# Minibinder edits against a hemerythrin-like domain-containing protein from Myxococcia

Target sequence: MAHSLQRIRVEDDEREEQMSDEPLMPSEVRRKVLSQHREIEQMLSELEAGVAHLGDGSVDAGQVKRAAYALRGILELHMNFEETHMVPAINDADGFGPERVRHLHSEHADQRRELDRLVDQIREASSADDLKGSVTKLAAMLRKDIEEEERDYVNEKLLRDHIMPSDTFGG

Starting binder: MSSKLLKIFDVQDKLRKIFPDLAEDLKIVNVAPFPDDDDDDDDDDDDDDDDYYLIAFAEDDDEPYIIRITKKEYNKVKKVLQ

In silico complex, binder last:
């Protein structure tokens, strides 16, 4: 039975999939990626808090699992945003751009694969301890990935607004 | 420690008044800003250039509905969660 009908549903009526009349400036890309990272980190903290409450009856396993599925959906939007806006900015930032882009795509492929694996573990978890262990691994992976991405790509040296070469009369 | 996850679970009826066209069998799990585009409508209430999303699930479904919502709706949610 196909996943495609119920995977991630985004209402299209007020969104135009390719409606950016202007490309985002590199500094805008940096600010938006950082904001997305902060929201992902908040969702991670909420998921961890939910797991901590499994033993006291205020949160059940289904709520924790649904929060993890929601996080996966948000992460897909995040990686799509980066591939749409950050990749071109990184590619054009300097002479190492194409190599950085290849590494970023490879990292996103690894992240999608590991995210799917950990979410599958969360789905199949049958005890609070198993669920806590899987959430702990997911949180550690995502925090590490965010930290490395902010170090390697999402910084002011790489994502900064330049005077375009055609505007510099030499460039 | 009062997390957004716990608060949203307790106030479903109040949240559904903000979203009257949300199908009755969907349960709201989160409502959050998530900036993924920069268009003119995002500047209206000066909360950043964010887009805002509601995340909900049908009963027994493990695939979320991620639904774009207005900044006005998001601000109403914030008031309910205060």

All structures and outcomes here were computed, not measured, so each verdict on binding is a prediction from a modeled interface.

## The loops around binder positions 34 and 63

The first mutant, p.Glu63Gln, underperformed the starting design in silico. In its binder loop, Glu63 had only grazed target Arg7 and Arg9, and the glutamine version could not be placed reliably. A negative charge may have been useful near these arginines even without a salt bridge.

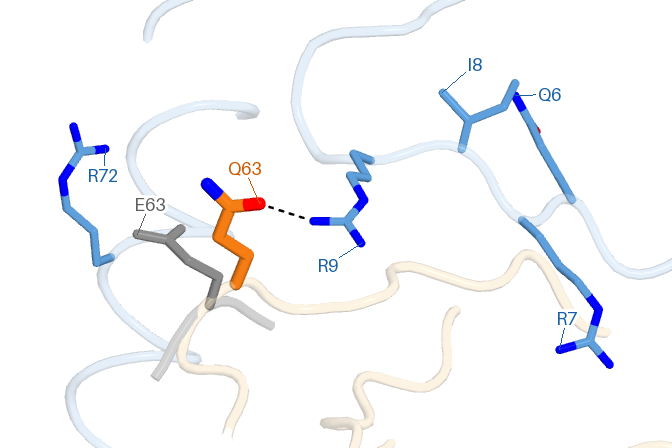
The p.Glu63Gln edit, with the old side chain in gray, the new one in orange, and target residues including Arg7 and Arg9 in blue. Dashes in these pictures mark polar contacts in a single prediction; only those that persist from model to model count as bonds in the text.

The loop edit p.Phe34Glu was predicted to be strongly deleterious. Binder Phe34 had rested against target Gln36, Glu39, Ile74, Leu77 and His78, whereas the mutant had no dependable binding mode. Glutamate probably suited this site poorly, removing an aromatic ring from a partly nonpolar patch and bringing like charge toward target Glu39.

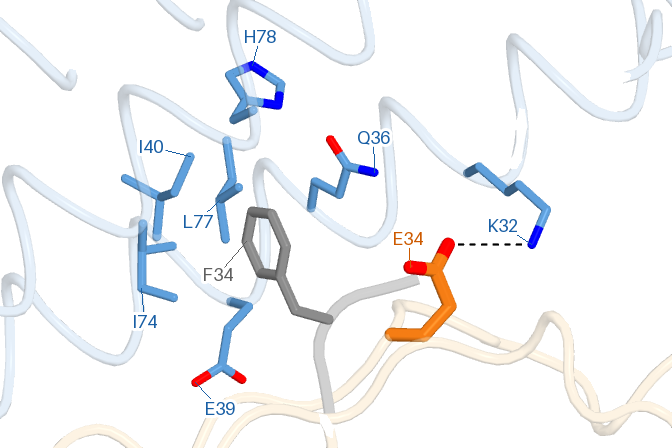
The p.Phe34Glu edit with target Gln36, Glu39, Ile74, Leu77 and His78.

With p.Pro64Lys, predicted affinity decreased sharply. Binder Pro64 had brushed target Arg7, Ile8, Arg9, Tyr69 and Ala70, and the mutant's placement was uncertain. Proline may have held its loop in shape, and lysine may also have been repelled by the arginines.

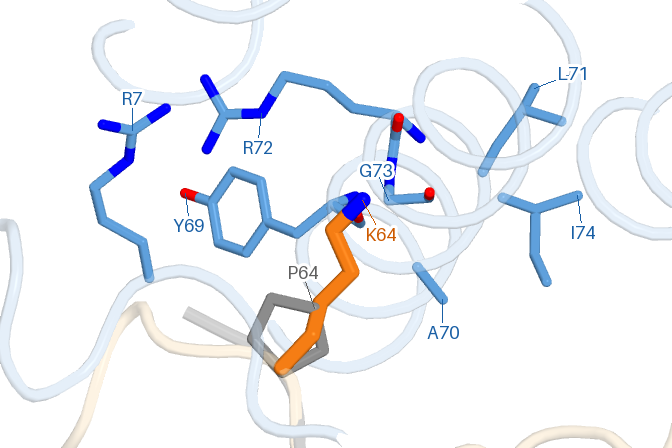
The p.Pro64Lys mutant laid onto the earlier pose, beside target Arg7, Tyr69 and Ala70.

In the first strand, p.Pro33Ala outperformed the starting design in silico by a wide margin and became the current lead. Binder Pro33 had hardly reached target Glu39, but Ala33 hydrogen-bonded to it through the backbone. Proline lacks an amide hydrogen, so restoring that donor plausibly explained the bond. Elsewhere, target Glu46 gained a salt bridge from binder Lys4 and a hydrogen bond from binder Asn30. Binder Leu6 met target His53, and binder Asp38 no longer sat near the like charge of target Glu28.

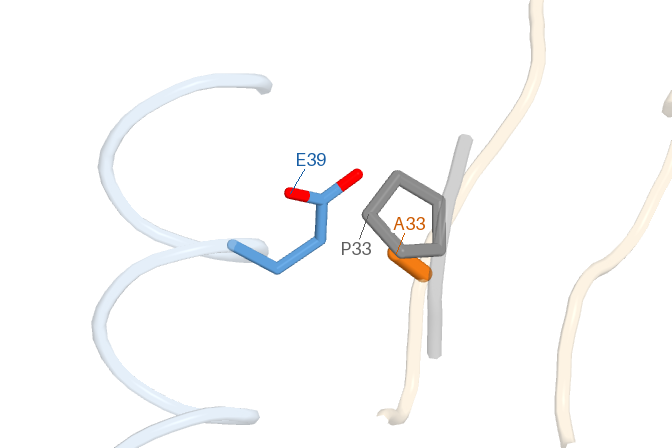
The p.Pro33Ala edit with target Glu39.

## The binder's strands

The mutant p.Lys27Arg/p.Ala58Ile/p.Ile66Val/p.Ile67Ala was far inferior to the current lead by the score. Binder Ile66 had lain against target Ile8, Gly73 and Leu77 while pairing its backbone with target Arg9 and Glu11, and binder Ile67 had also touched that glutamate. Binder Lys27 had no lasting contact, and Ala58 only skimmed target Arg66. No reliable complex emerged, perhaps because trimming both isoleucines unsettled the third strand, although no single edit could be blamed.

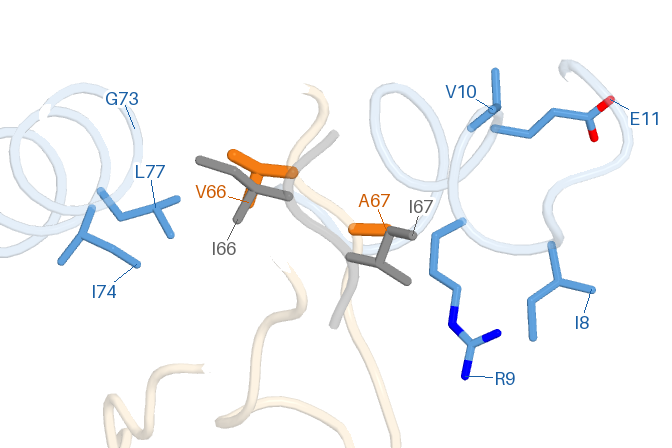
The p.Ile66Val/p.Ile67Ala edits with target Ile8, Arg9, Glu11, Gly73 and Leu77.

Further along that strand, p.Arg68Lys was predicted to be neutral and was not kept. Faint contacts with target Glu11 and Met19 gave way to an equally faint one with target Arg15, suggesting a peripheral position. Binder Tyr65 lost its hold on target Arg9, and binder Leu6 left target His53, at no evident cost.

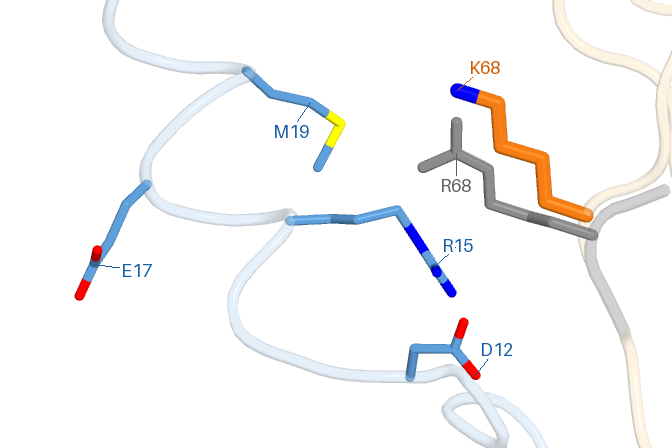
The p.Arg68Lys edit with target Arg15 and Met19.

Predicted affinity was about unchanged by p.Ile55Leu, so the current lead stood. From the second strand, either side chain covered target Ala70 and Ile74. This nonpolar patch apparently accepted different branching at the same size.

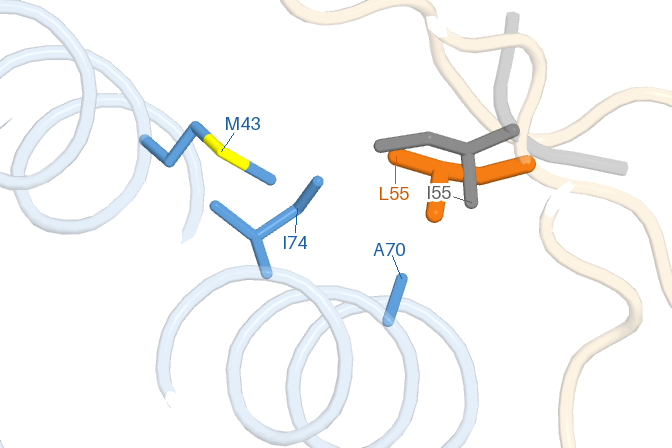
The p.Ile55Leu edit with target Met43, Ala70 and Ile74.

## Binder position 4 and the interface loops

The combination p.Ser2Pro/p.Lys4Ile/p.Asp36Glu/p.Pro64Met underperformed heavily in silico. In the current lead, binder Lys4 and Asp36 formed salt bridges with target Glu46 and Lys32, respectively. Binder Ser2 had no steady partner, and Pro64 made only light contacts. The mutant could not be positioned with confidence. Losing the lysine's charge or the proline's rigidity might have mattered, but the edits were not separated.

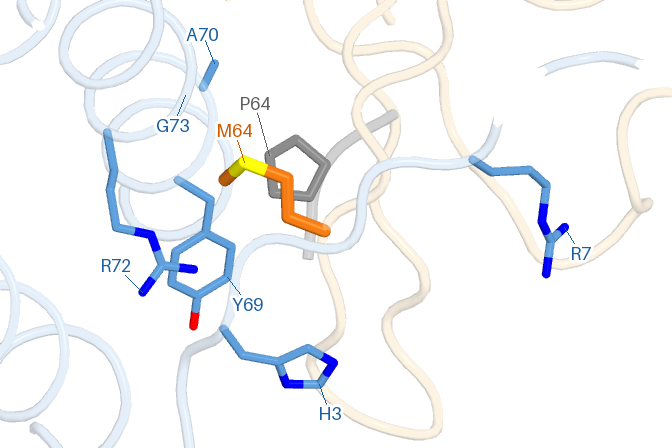
The p.Pro64Met edit with target Arg7, Tyr69 and Ala70.

Predicted affinity decreased with p.Lys4Gln/p.Ala33Gly/p.Asp62Leu/p.Glu63Lys. Binder Gln4 still touched target Glu46, and binder Leu62 lay against target Tyr69 and Arg123, but both positions lost their salt bridges. Binder Gly33 kept the backbone bond to target Glu39, while the bond from binder Asn30 to target Glu46 disappeared. A new salt bridge between binder Lys63 and target Glu11 apparently could not offset the combined losses.

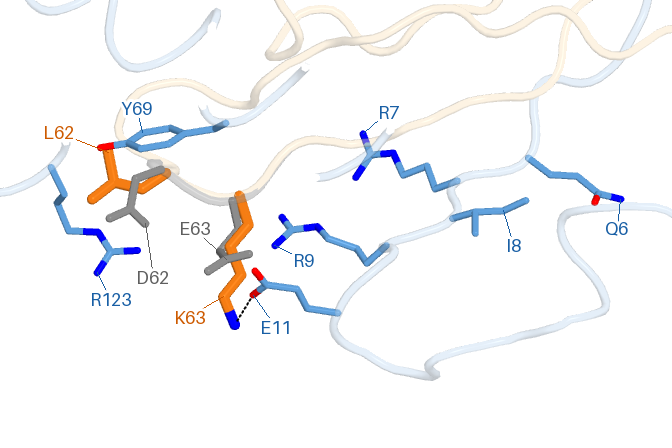
The p.Asp62Leu/p.Glu63Lys edits with target Arg7, Glu11, Tyr69 and Arg123.

The single edit p.Phe34Trp was far inferior by the score. Tryptophan reached target Gln36, Glu39, Ile74 and Leu77, but no longer His78. The binder shifted, its Ala33 losing the bond to target Glu39 and its Ala32 leaving target Ile74. The larger ring probably could not fit without displacing the neighboring strand.

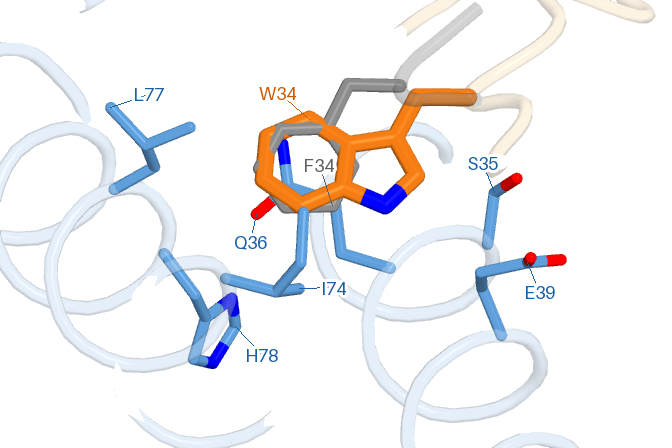
The p.Phe34Trp edit with target Gln36, Glu39, Ile74, Leu77 and His78.

The mutant p.Lys4His/p.Phe34Asn/p.Ala58Asp/p.Pro64Trp was predicted to be severely deleterious. It removed the lysine paired with target Glu46 and the ring seated on target Ile74 and Leu77, and altered two lightly engaged positions. No trustworthy arrangement was found. The result agreed with the single edits at binder positions 34 and 64, without showing which change dominated.

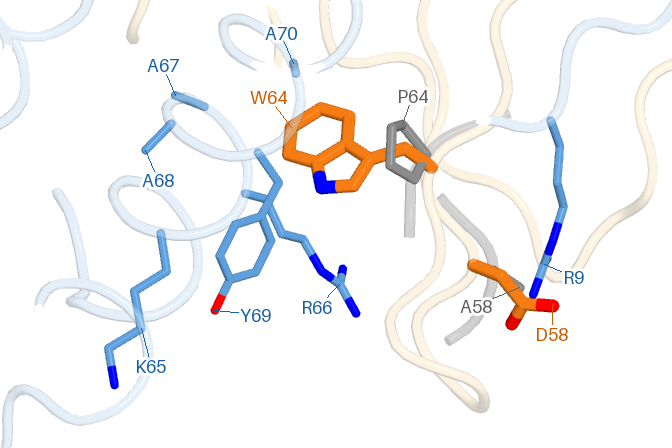
The p.Ala58Asp/p.Pro64Trp edits laid onto the earlier pose, with target Arg66, Tyr69 and Ala70.

## Positions 5 and 6 of the binder's first helix

For p.Leu5Gln/p.Asp37Asn/p.Asp51Glu/p.Ile55Ala, predicted affinity decreased steeply. The binder moved, its residue 5 trading target Ala67 for Ala49, Gly50 and His53, and its Lys4 losing the salt bridge to target Glu46. Binder Ala55 retained target Ala70 but not Ile74, suggesting a need for the bulk that leucine had preserved. Binder Asn37 gave up target Arg31 and the nearby like charge that aspartate had faced at target Glu28, while position 51 stayed unengaged. The individual effects remained unresolved.

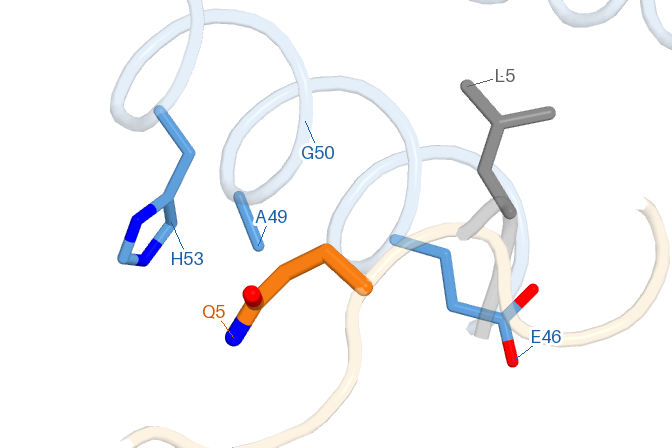
The p.Leu5Gln edit, with the old binder laid onto the new pose, beside target Ala49, Gly50 and His53.

The mutant p.Leu6Lys/p.Tyr53Leu/p.Asp61Glu/p.Glu73Gln roughly matched the current lead in silico and was set aside. Binder Leu6 had touched target His53, Ser58 and Val59, whereas Lys6 kept only the serine. Binder Leu53 loosened the contact with target Leu77, position 61 exchanged a salt bridge to target Arg9 for a backbone hydrogen bond to target Arg66, and position 73 remained without a partner. New packing of binder Leu5 against target Gln63 and Val64 may have helped balance the losses.

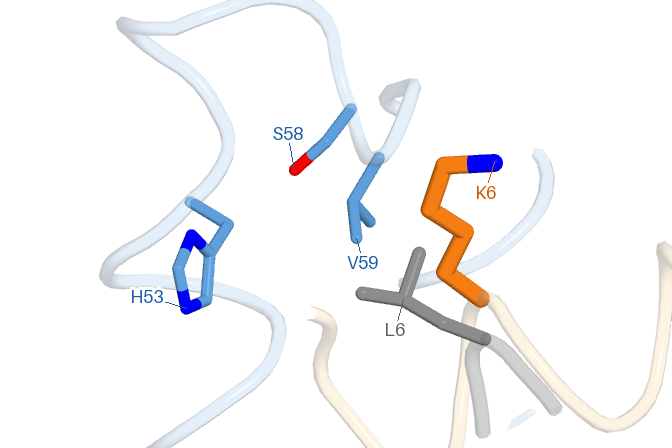
The p.Leu6Lys edit with target His53, Ser58 and Val59.

The edit p.Leu5Met was predicted to be beneficial and joined p.Pro33Ala in the current lead. Where leucine had rested on target Ala67, methionine reached target Leu47, Gly50, Gln63 and Val64. Its longer, flexible side chain probably fitted better between these helical stretches. Binder Asp37 also gained a hydrogen bond to target Ser35, and binder Asp36 met target Lys32, though it also approached the like charge of target Glu28.

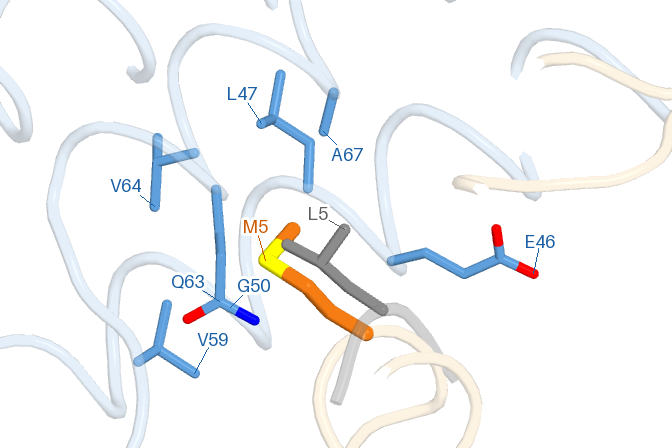
The p.Leu5Met edit with target Leu47, Gly50, Gln63, Val64 and Ala67.

## The edge of the binder's third strand

By the score, p.Ile69Val was level with the current lead and was not adopted. Neither side chain engaged the target steadily from this loop position. The bonds from binder Asp37 to target Ser35 and from binder Asp38 to target Arg31 lapsed, suggesting that they contributed little.

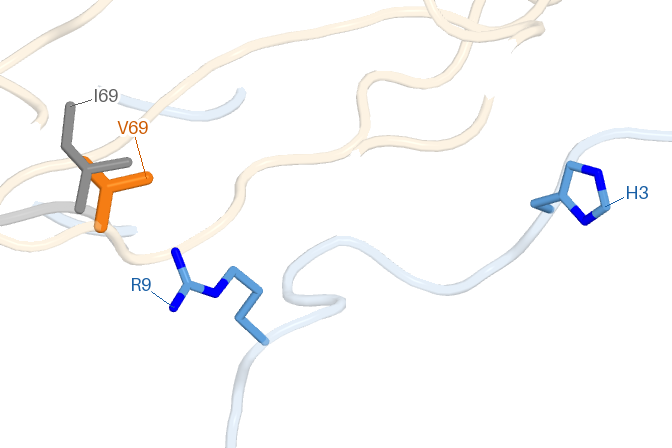
The p.Ile69Val edit with target His3 and Arg9.

Tried on the Met5 background, p.Arg68Lys was again predicted to be neutral and was left out. Arginine had no persistent contact here, and lysine merely grazed target Leu5, consistent with a charge-preserving swap at the rim.

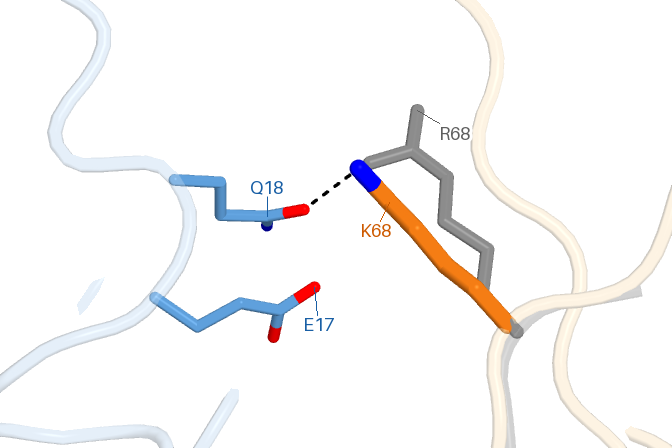
The p.Arg68Lys edit with target Glu17 and Gln18.

## The target surface around Gln63 and Tyr69

Predicted affinity increased with p.Leu6Lys/p.Phe9Tyr/p.Asp21Glu/p.Asp62Glu, and all four edits were carried forward. Binder Phe9 had only brushed target Gln63, but Tyr9 packed against it and hydrogen-bonded to target Arg66, plausibly through the added hydroxyl. Binder Glu62 kept the contact with target Tyr69 and the salt bridge to Arg123, and its longer chain also lay along that arginine. Binder Lys6 again retained only target Ser58, while the previously unengaged position 21 skimmed target Ser4. Binder Tyr9 and Glu62 offered the likeliest explanations, but neither was tested alone.

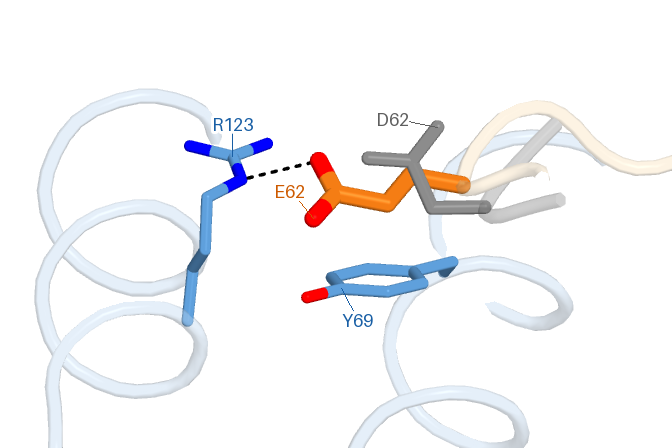
The p.Asp62Glu edit with target Tyr69 and Arg123.

## The interface as a whole

The best design carried p.Leu5Met/p.Leu6Lys/p.Phe9Tyr/p.Asp21Glu/p.Pro33Ala/p.Asp62Glu. It far outperformed the starting binder in silico, with a confidently modeled interface.

Final binder: MSSKMKKIYDVQDKLRKIFPELAEDLKIVNVAAFPDDDDDDDDDDDDDDDDYYLIAFAEDDEEPYIIRITKKEYNKVKKVLQ

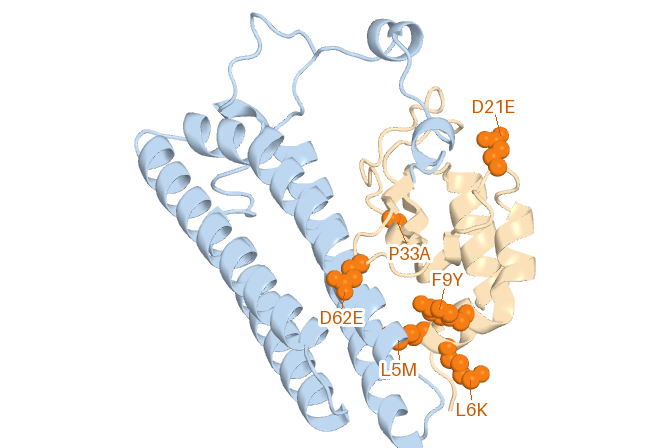
The final complex, with the target in pale blue, the binder in pale orange, and side chains that differ from the start as orange spheres.

The predictions favored nonpolar cover over target Ala70, Ile74 and Leu77, supplied by binder Phe34 and isoleucine or leucine at 55, alongside Phe57 and Ile66. They also favored alanine at binder position 33, with its backbone free to bond to target Glu39, and methionine at 5, reaching target Leu47 and Val64. Around this packing, the preferred design paired binder Lys4 and Asn30 with target Glu46, binder Tyr9 with target Arg66, and an acidic residue at 62 with target Arg123, although none of these side chains was tested in isolation.

On the binder, the predictions disfavored proline at 33, glutamate or the bulkier tryptophan at 34, lysine in place of Pro64, and glutamine in place of Glu63. Less certainly, because the evidence came from combined edits, they argued against removing the charge at 4 or shrinking the side chains at 55, 66 and 67.